Biochemist: The binder covers a mostly helical surface of a bacterial winged helix DNA-binding domain-containing protein, along with neighboring strands and loops.

The target is: MPDSNQTSLRRAPRAVPSVPDLDPVIHQRVRLGILSALAAGGTTSFTDLKTVLDLTDGNLSVHARKLEDAGYLEVRKSFADRTPLTEYALTEAGRVALEAYLDQMEALIQTARPS

The starting minibinder, 94 residues long, is: MNVKLKFLGYERLEVDDDEIVVFRFKIKSDKFPEEYYVLGEWNKNSKEKVKIDKMKMFDKNGKYYGFKKEGLSEKIIREIQREIAKEVIKEEGL

Predicted complex (target, then binder):
């Protein structure tokens, strides 16, 4: 059947978004950095995020709030050496949204830099 | 309850299409065992120029506190917001 018709189905140019519909909450330098750090390192305190990302406390505070408002990260309680510790973590929605964003970004990059 | 605020400065940020000013205070109170820091946000693009929309409080270790969860009354929260608004007017020349 038609996959000898591969030429007729064409390689429908599927998978490559020609218009960026990147999530605007995620498509921002600081917020992408926050989400990426949490995805790679897991639950992280405010102070550790600030240090890892080299941010001011104001910059981190505003962008973390926007991610919290979007439902992409949350505050979790934990313990370190018997001391209560409040940390940030990706929500499931945040993890799904970040993966979707990264897929779209990869497709956009491949459009710009075809092999 | 006696609350003392010490203004520590502000930072201007461009966030999306908005200019947001973050004010930082140190807070002392007879109800807190230690010193805490307060960040207040003011969005200059908002219709209410001196109103501070969001506030966070945390200790030196980065532990995050919500004002209502820490038992702070609305009266004290409003007083803190008034002090931030006074600093906004003073720093912006309004």
């Amino acid at each position: 059947m038609p996959d000898s018709n591969q030429t007729s189905l064409r390689r429908a140019p599927r998978a490559v978004p020609s218009v960026p519909d990147l999530d605007p909450v995620i498509h921002q330098r600081v917020r992408l950095g926050i989400l990426s750090a949490l995805a790679a390192g897991g639950t992280t305190s405010f102070t550790d995020l600030k240090t890892v990302l080299d941010l001011t406390d104001g910059n981190l505070s505003v962008h973390a709030r926007k991610l919290e408002d979007a439902g992409y990260l949350e505050v979790r309680k934990s313990f370190a050496d018997r001391t209560p510790l409040t940390e940030y973590a990706l929500t499931e929605a945040g993890r799904v949204a970040l993966e979707a964003y990264l897929d779209q970004m990869e497709a956009l990059i491949q459009t710009a830099r075809p092999s | 309850m006696n609350v003392k605020l010490k203004f520590l400065g502000y930072e201007r940020l461009e966030v999306d299409d908005d200019e947001i000013v973050v004010f930082r205070f140190k807070i002392k109170s007879d109800k807190f065992p230690e010193e805490y820091y307060v960040l207040g946000e003011w969005n200059k693009n908002s219709k209410e120029k001196v109103k501070i929309d969001k506030m966070k409080m945390f200790d030196k270790n980065g532990k995050y506190y919500g004002f209502k969860k820490e038992g702070l009354s609305e009266k004290i929260i409003r007083e803190i917001q008034r002090e931030i608004a006074k600093e906004v007017i003073k720093e912006e020349g309004l």

How are its mutants compared?

Structural biologist: Each is judged against the template, the best design so far. All structures and binding changes here are computed, not measured.

Biochemist: Take D16I+K63T. In the binder's loops, D16 forms salt bridges with target R31 and K66, while K63 grazes target P84 and T86.

Structural biologist: Predicted affinity decreases sharply, and the binder can't be placed reliably. Losing an acid between two basic residues is a plausible cause, though the edits aren't separated.

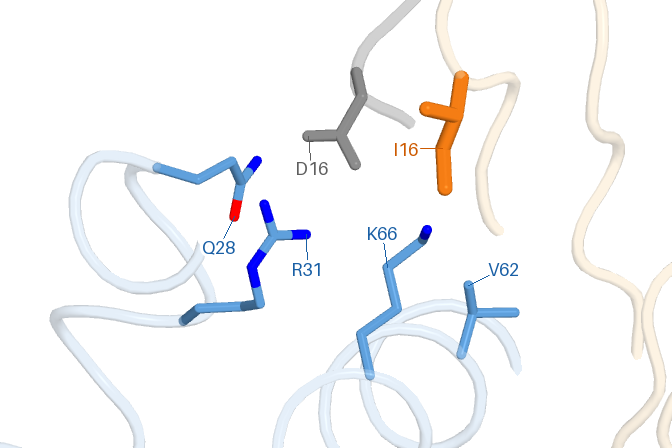
D16I overlaid on the template's pose near target Q28, R31, V62 and K66, with the old side chain gray, the new orange and target residues blue. Here and below, any dashes link polar atoms that lie close in one sampled model; some don't hold up in repeat predictions, and the text doesn't count them.

Biochemist: What about K54W? Binder K54, on strand 4, rests against target R65, another positive charge.

Structural biologist: Predicted binding is essentially unchanged, so the template stays. Tryptophan contacts target S61 and R65; its bulk may offset any relief from charge repulsion.

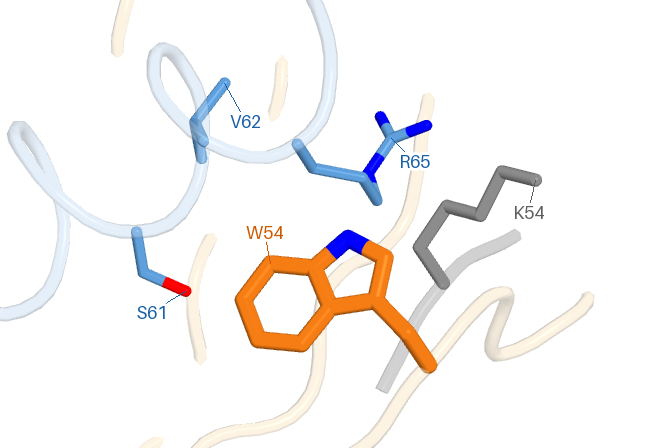
K54W beside target S61, V62 and R65.

Biochemist: And L39K+F58Y? L39 on strand 3 touches target D57, and F58 on strand 4 meets target F46.

Structural biologist: The modelled interaction gets much weaker. The binder shifts, its lysine only brushes target S61, and its tyrosine finds no lasting partner. Binder G62 loses a backbone hydrogen bond to target T47, although binder E11 gains one to target G58. Added polarity probably disrupts the packing.

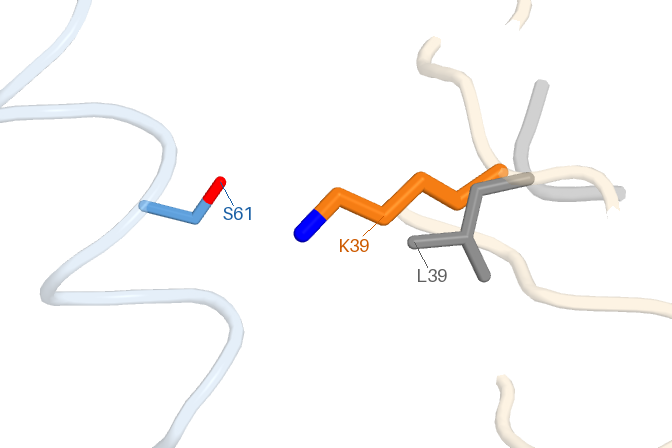
L39K near target S61, with the old binder overlaid on the new pose.

Biochemist: L39F+N61S changes that leucine too, plus loop residue N61, which makes a backbone hydrogen bond with target T47.

Structural biologist: The pair is computed to be unfavorable. In a shifted pose, phenylalanine lies against target S61, and binder positions 61 and 62 both let go of target T47. The ring may be too large, but either edit could be responsible.

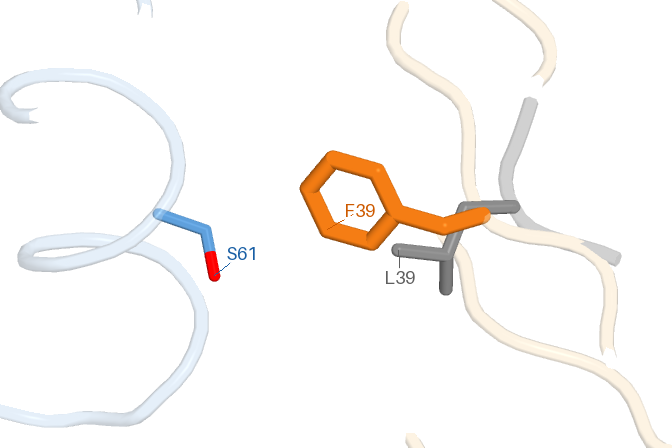
L39F near target S61, with the old binder overlaid on the new pose.

Biochemist: On strand 1, E11 lies against target T56 and hydrogen-bonds to it. What does E11N do?

Structural biologist: It is expected to reduce affinity greatly, and no dependable pose emerges. The site may need glutamate's reach, its charge or both.

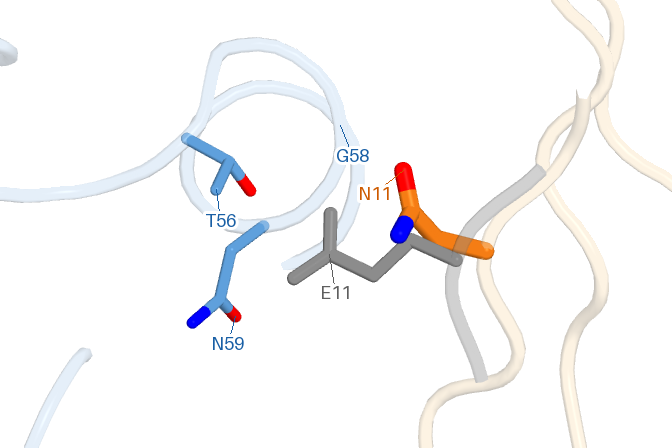
E11N beside target T56, G58 and N59.

Biochemist: Further along that strand, V15 nestles against target V62, H63 and K66. How does V15F fare?

Structural biologist: Predicted binding is reduced. The ring touches the same residues, but target K66 switches its salt bridge from binder D16 to D18, suggesting that bulk disturbs the adjoining loop.

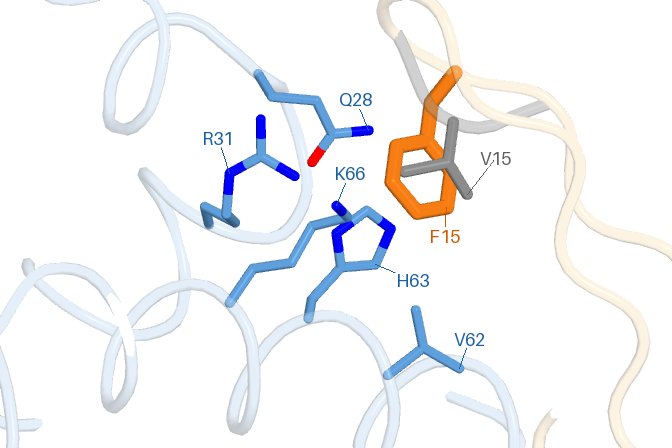
V15F among target Q28, R31, V62, H63 and K66.

Biochemist: K54H+K63Y replaces the lysine beside target R65 and the one skimming target P84 and T86.

Structural biologist: Predicted affinity increases, and this mutant becomes the template. Histidine keeps the contact with target R65, while tyrosine lies along target T83, P84 and L85. Less repulsion from a mostly neutral histidine and broader loop packing could both help.

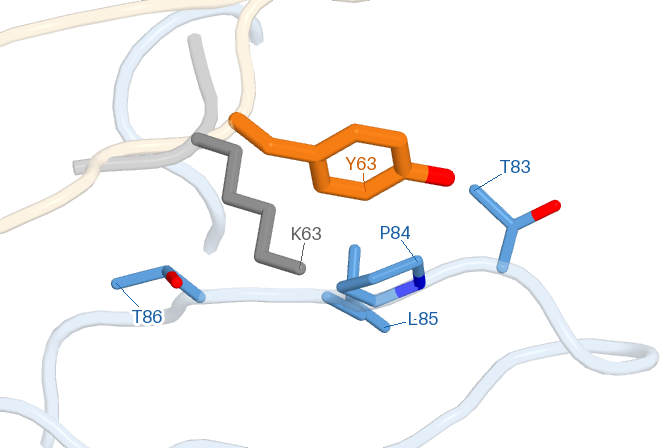
K63Y beside target T83, P84, L85 and T86.

Biochemist: Then what if Y63R takes that ring away from target T83, P84 and L85?

Structural biologist: Predicted binding is about the same, and tyrosine stays. Arginine touches only target L85, so the wider packing seems dispensable. That hints that binder H54 matters in the previous pair.

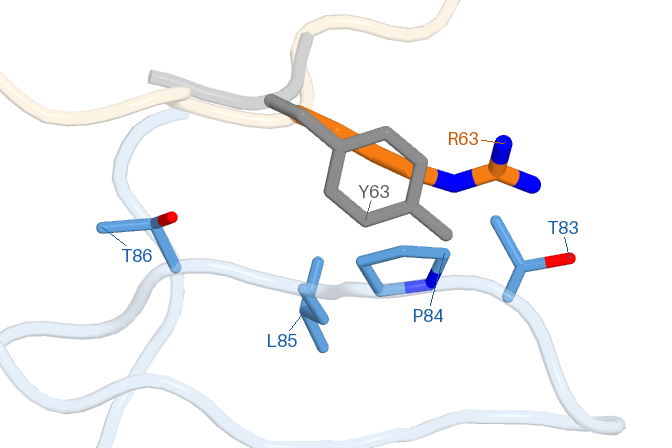
Y63R beside target T83, P84, L85 and T86.

Biochemist: Next door is Y64L. The template's Y64 contacts target V75 and T86, with a backbone hydrogen bond to the latter.

Structural biologist: The modelled interaction gets stronger, and the edit is carried forward. Leucine has no persistent target contact in this mutant, while binder Y65 takes over against target V75. The contacts don't really explain the gain.

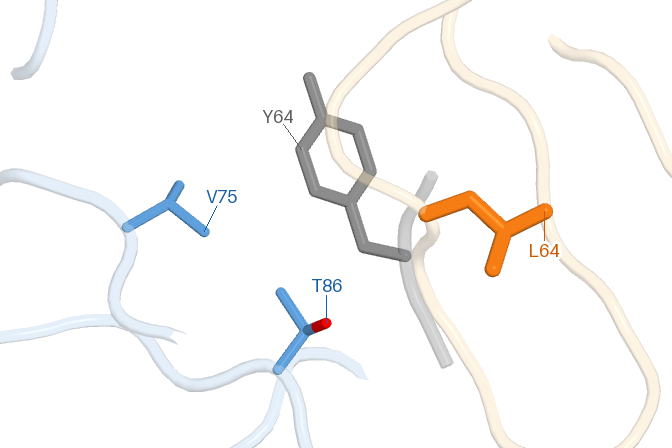
Y64L near target V75 and T86.

Biochemist: Consider E41L+K56R. E41 on strand 3 touches target V62 and pairs with target R65; K56 on strand 4 hydrogen-bonds to target S61.

Structural biologist: This is computed to be strongly unfavorable. Leucine still touches target V62 but loses the salt bridge. Arginine pairs with target E68 yet sits near target R65, which probably suffers from trading an acidic partner for a positive neighbor.

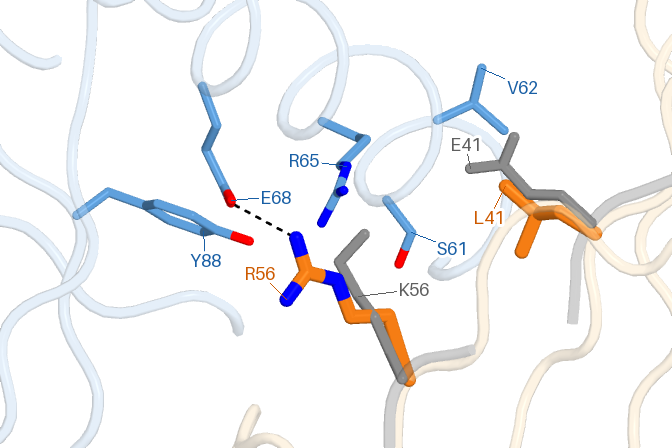
E41L+K56R among target S61, V62, R65, E68 and Y88.

Biochemist: E11Y puts an aromatic ring where glutamate bonds to target T56, close to the negative charge of target D57.

Structural biologist: Predicted affinity decreases steeply, leaving the pose uncertain. As with asparagine, losing the carboxylate seems to cost more than any repulsion it relieves.

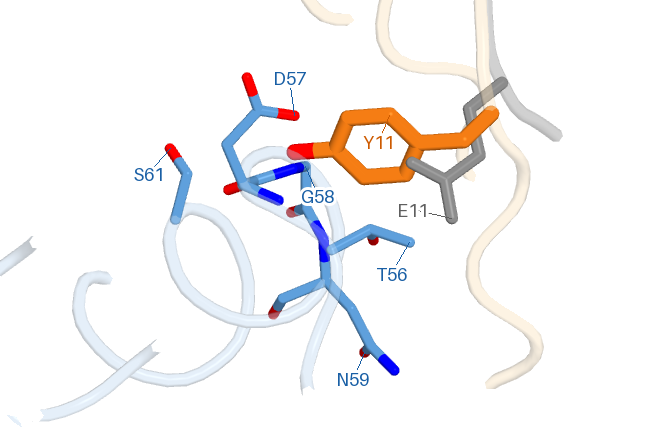
E11Y overlaid on the template's pose near target T56, D57, G58, N59 and S61.

Biochemist: How about H54W, now that histidine is the residue against target R65?

Structural biologist: It is expected to reduce affinity. Tryptophan still contacts target R65, but it ranks level with lysine and below histidine, so being both compact and uncharged may be what counts.

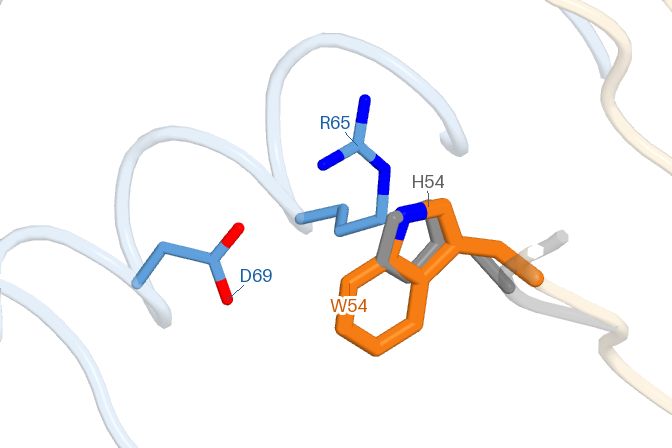
H54W beside target R65 and D69.

Biochemist: R24T+E41D alters two salt bridges: R24 on strand 2 with target D57, and binder E41 with target R65.

Structural biologist: Predicted binding is greatly reduced. Aspartate keeps its bridge, but threonine makes no stable contact, and target D57 also loses its hydrogen bond with binder Y37. Stranding that target acid is the likelier cause, though the shorter aspartate may contribute.

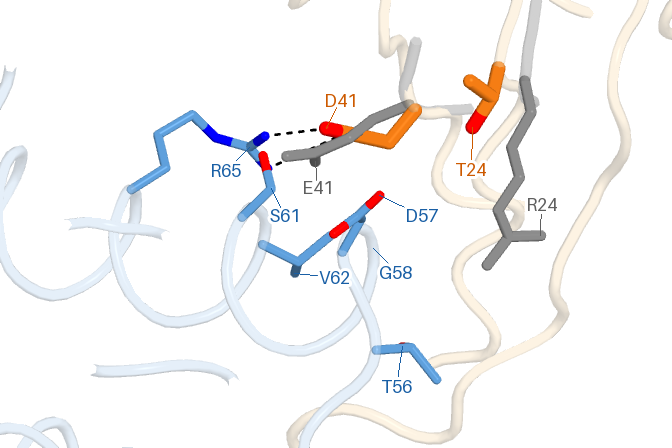
R24T+E41D with target D57, V62, R65 and their neighbors.

Biochemist: And D16R+V22T? Binder D16 bridges target R31 and K66, and V22 on strand 2 covers target G58.

Structural biologist: The modelled interaction gets far weaker, with no trustworthy pose. Arginine would presumably repel the basic pair, and threonine would bring a hydroxyl into a close nonpolar contact.

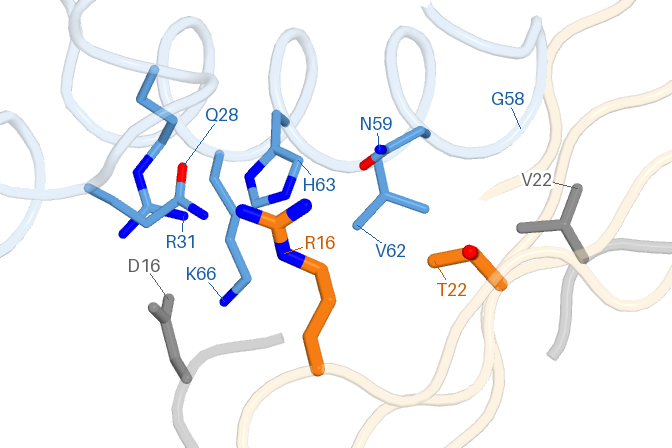
D16R+V22T overlaid on the template's pose near target R31, G58, K66 and their neighbors.

Biochemist: E11M+D16Y swaps the acid at target T56 and the acid between target R31 and K66.

Structural biologist: Predicted affinity decreases by a wide margin, and the binder's placement is unresolved. Neither replacement supplies a carboxylate, which fits the other mutants at these positions without showing which loss matters more.

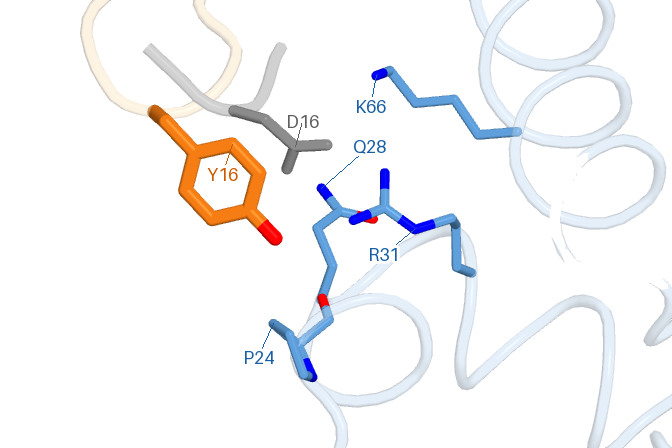
D16Y overlaid on the template's pose near target P24, Q28, R31 and K66.

Biochemist: What of E70I? That binder loop residue has no consistent contact with the target in the template.

Structural biologist: It is computed to be unfavorable. Isoleucine makes no lasting contact either. Elsewhere, binder Y37 leaves target D57 and binder K56 pairs with target E68, but these changes offer no clear explanation.

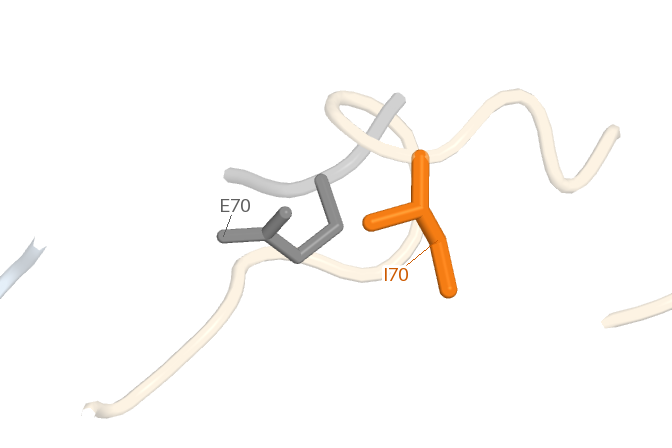
E70I, with the old binder overlaid on the new pose and no target residue close enough to draw.

Biochemist: K56T shortens the binder lysine that rests on target S61 and hydrogen-bonds to its side chain and backbone.

Structural biologist: Predicted binding is improved, and the edit joins the template. Threonine keeps a hydrogen bond to target S61 and adds packing against target F46. The pose shifts, bringing binder E11 and L13 onto target G58. A short, branched side chain may let the sheet settle more snugly.

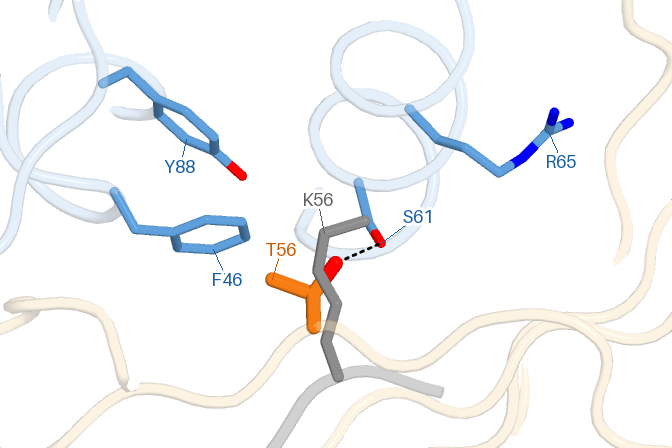
K56T among target F46, S61, R65 and Y88.

Biochemist: Which design ranks highest overall?

Structural biologist: The one carrying K54H+K56T+K63Y+Y64L. Its predicted binding is greatly improved over the start, and its interface is modelled with confidence.

Its sequence is: MNVKLKFLGYERLEVDDDEIVVFRFKIKSDKFPEEYYVLGEWNKNSKEKVKIDHMTMFDKNGYLYGFKKEGLSEKIIREIQREIAKEVIKEEGL

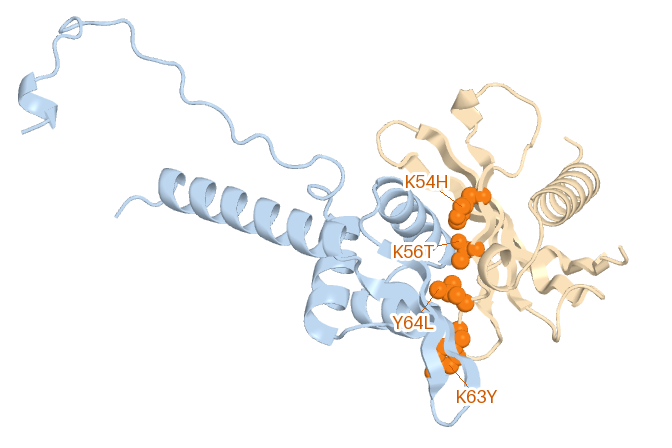
The final complex, with the target pale blue, the binder pale orange and the side chains of K54H+K56T+K63Y+Y64L as orange spheres.

Biochemist: So what does this target want from a binder?

Structural biologist: The predictions favor matched polar partners: binder E11 at target T56, binder D16 between target R31 and K66, binder R24 at target D57, and binder E41 at target R65. Of these, only E11 is edited on its own.

Among them sit modest nonpolar side chains, with binder L13, V15, I20 and V22 covering the helix around target G58 and V62, and binder L39 and F58 meeting target F46. On strand 4, the predictions prefer compact, largely neutral residues: histidine at 54 and threonine at 56.

The binder's loop accepts tyrosine or arginine at 63 and does better with leucine than tyrosine at 64. In the final model, that leucine contacts target F46, V75 and T86 through Y88, and binder E70 pairs with target K77.

The predictions argue against stripping the binder's matched charges, placing positive residues beside target R31, R65 or K66, and putting large rings at binder position 15, at 54 or possibly at 39.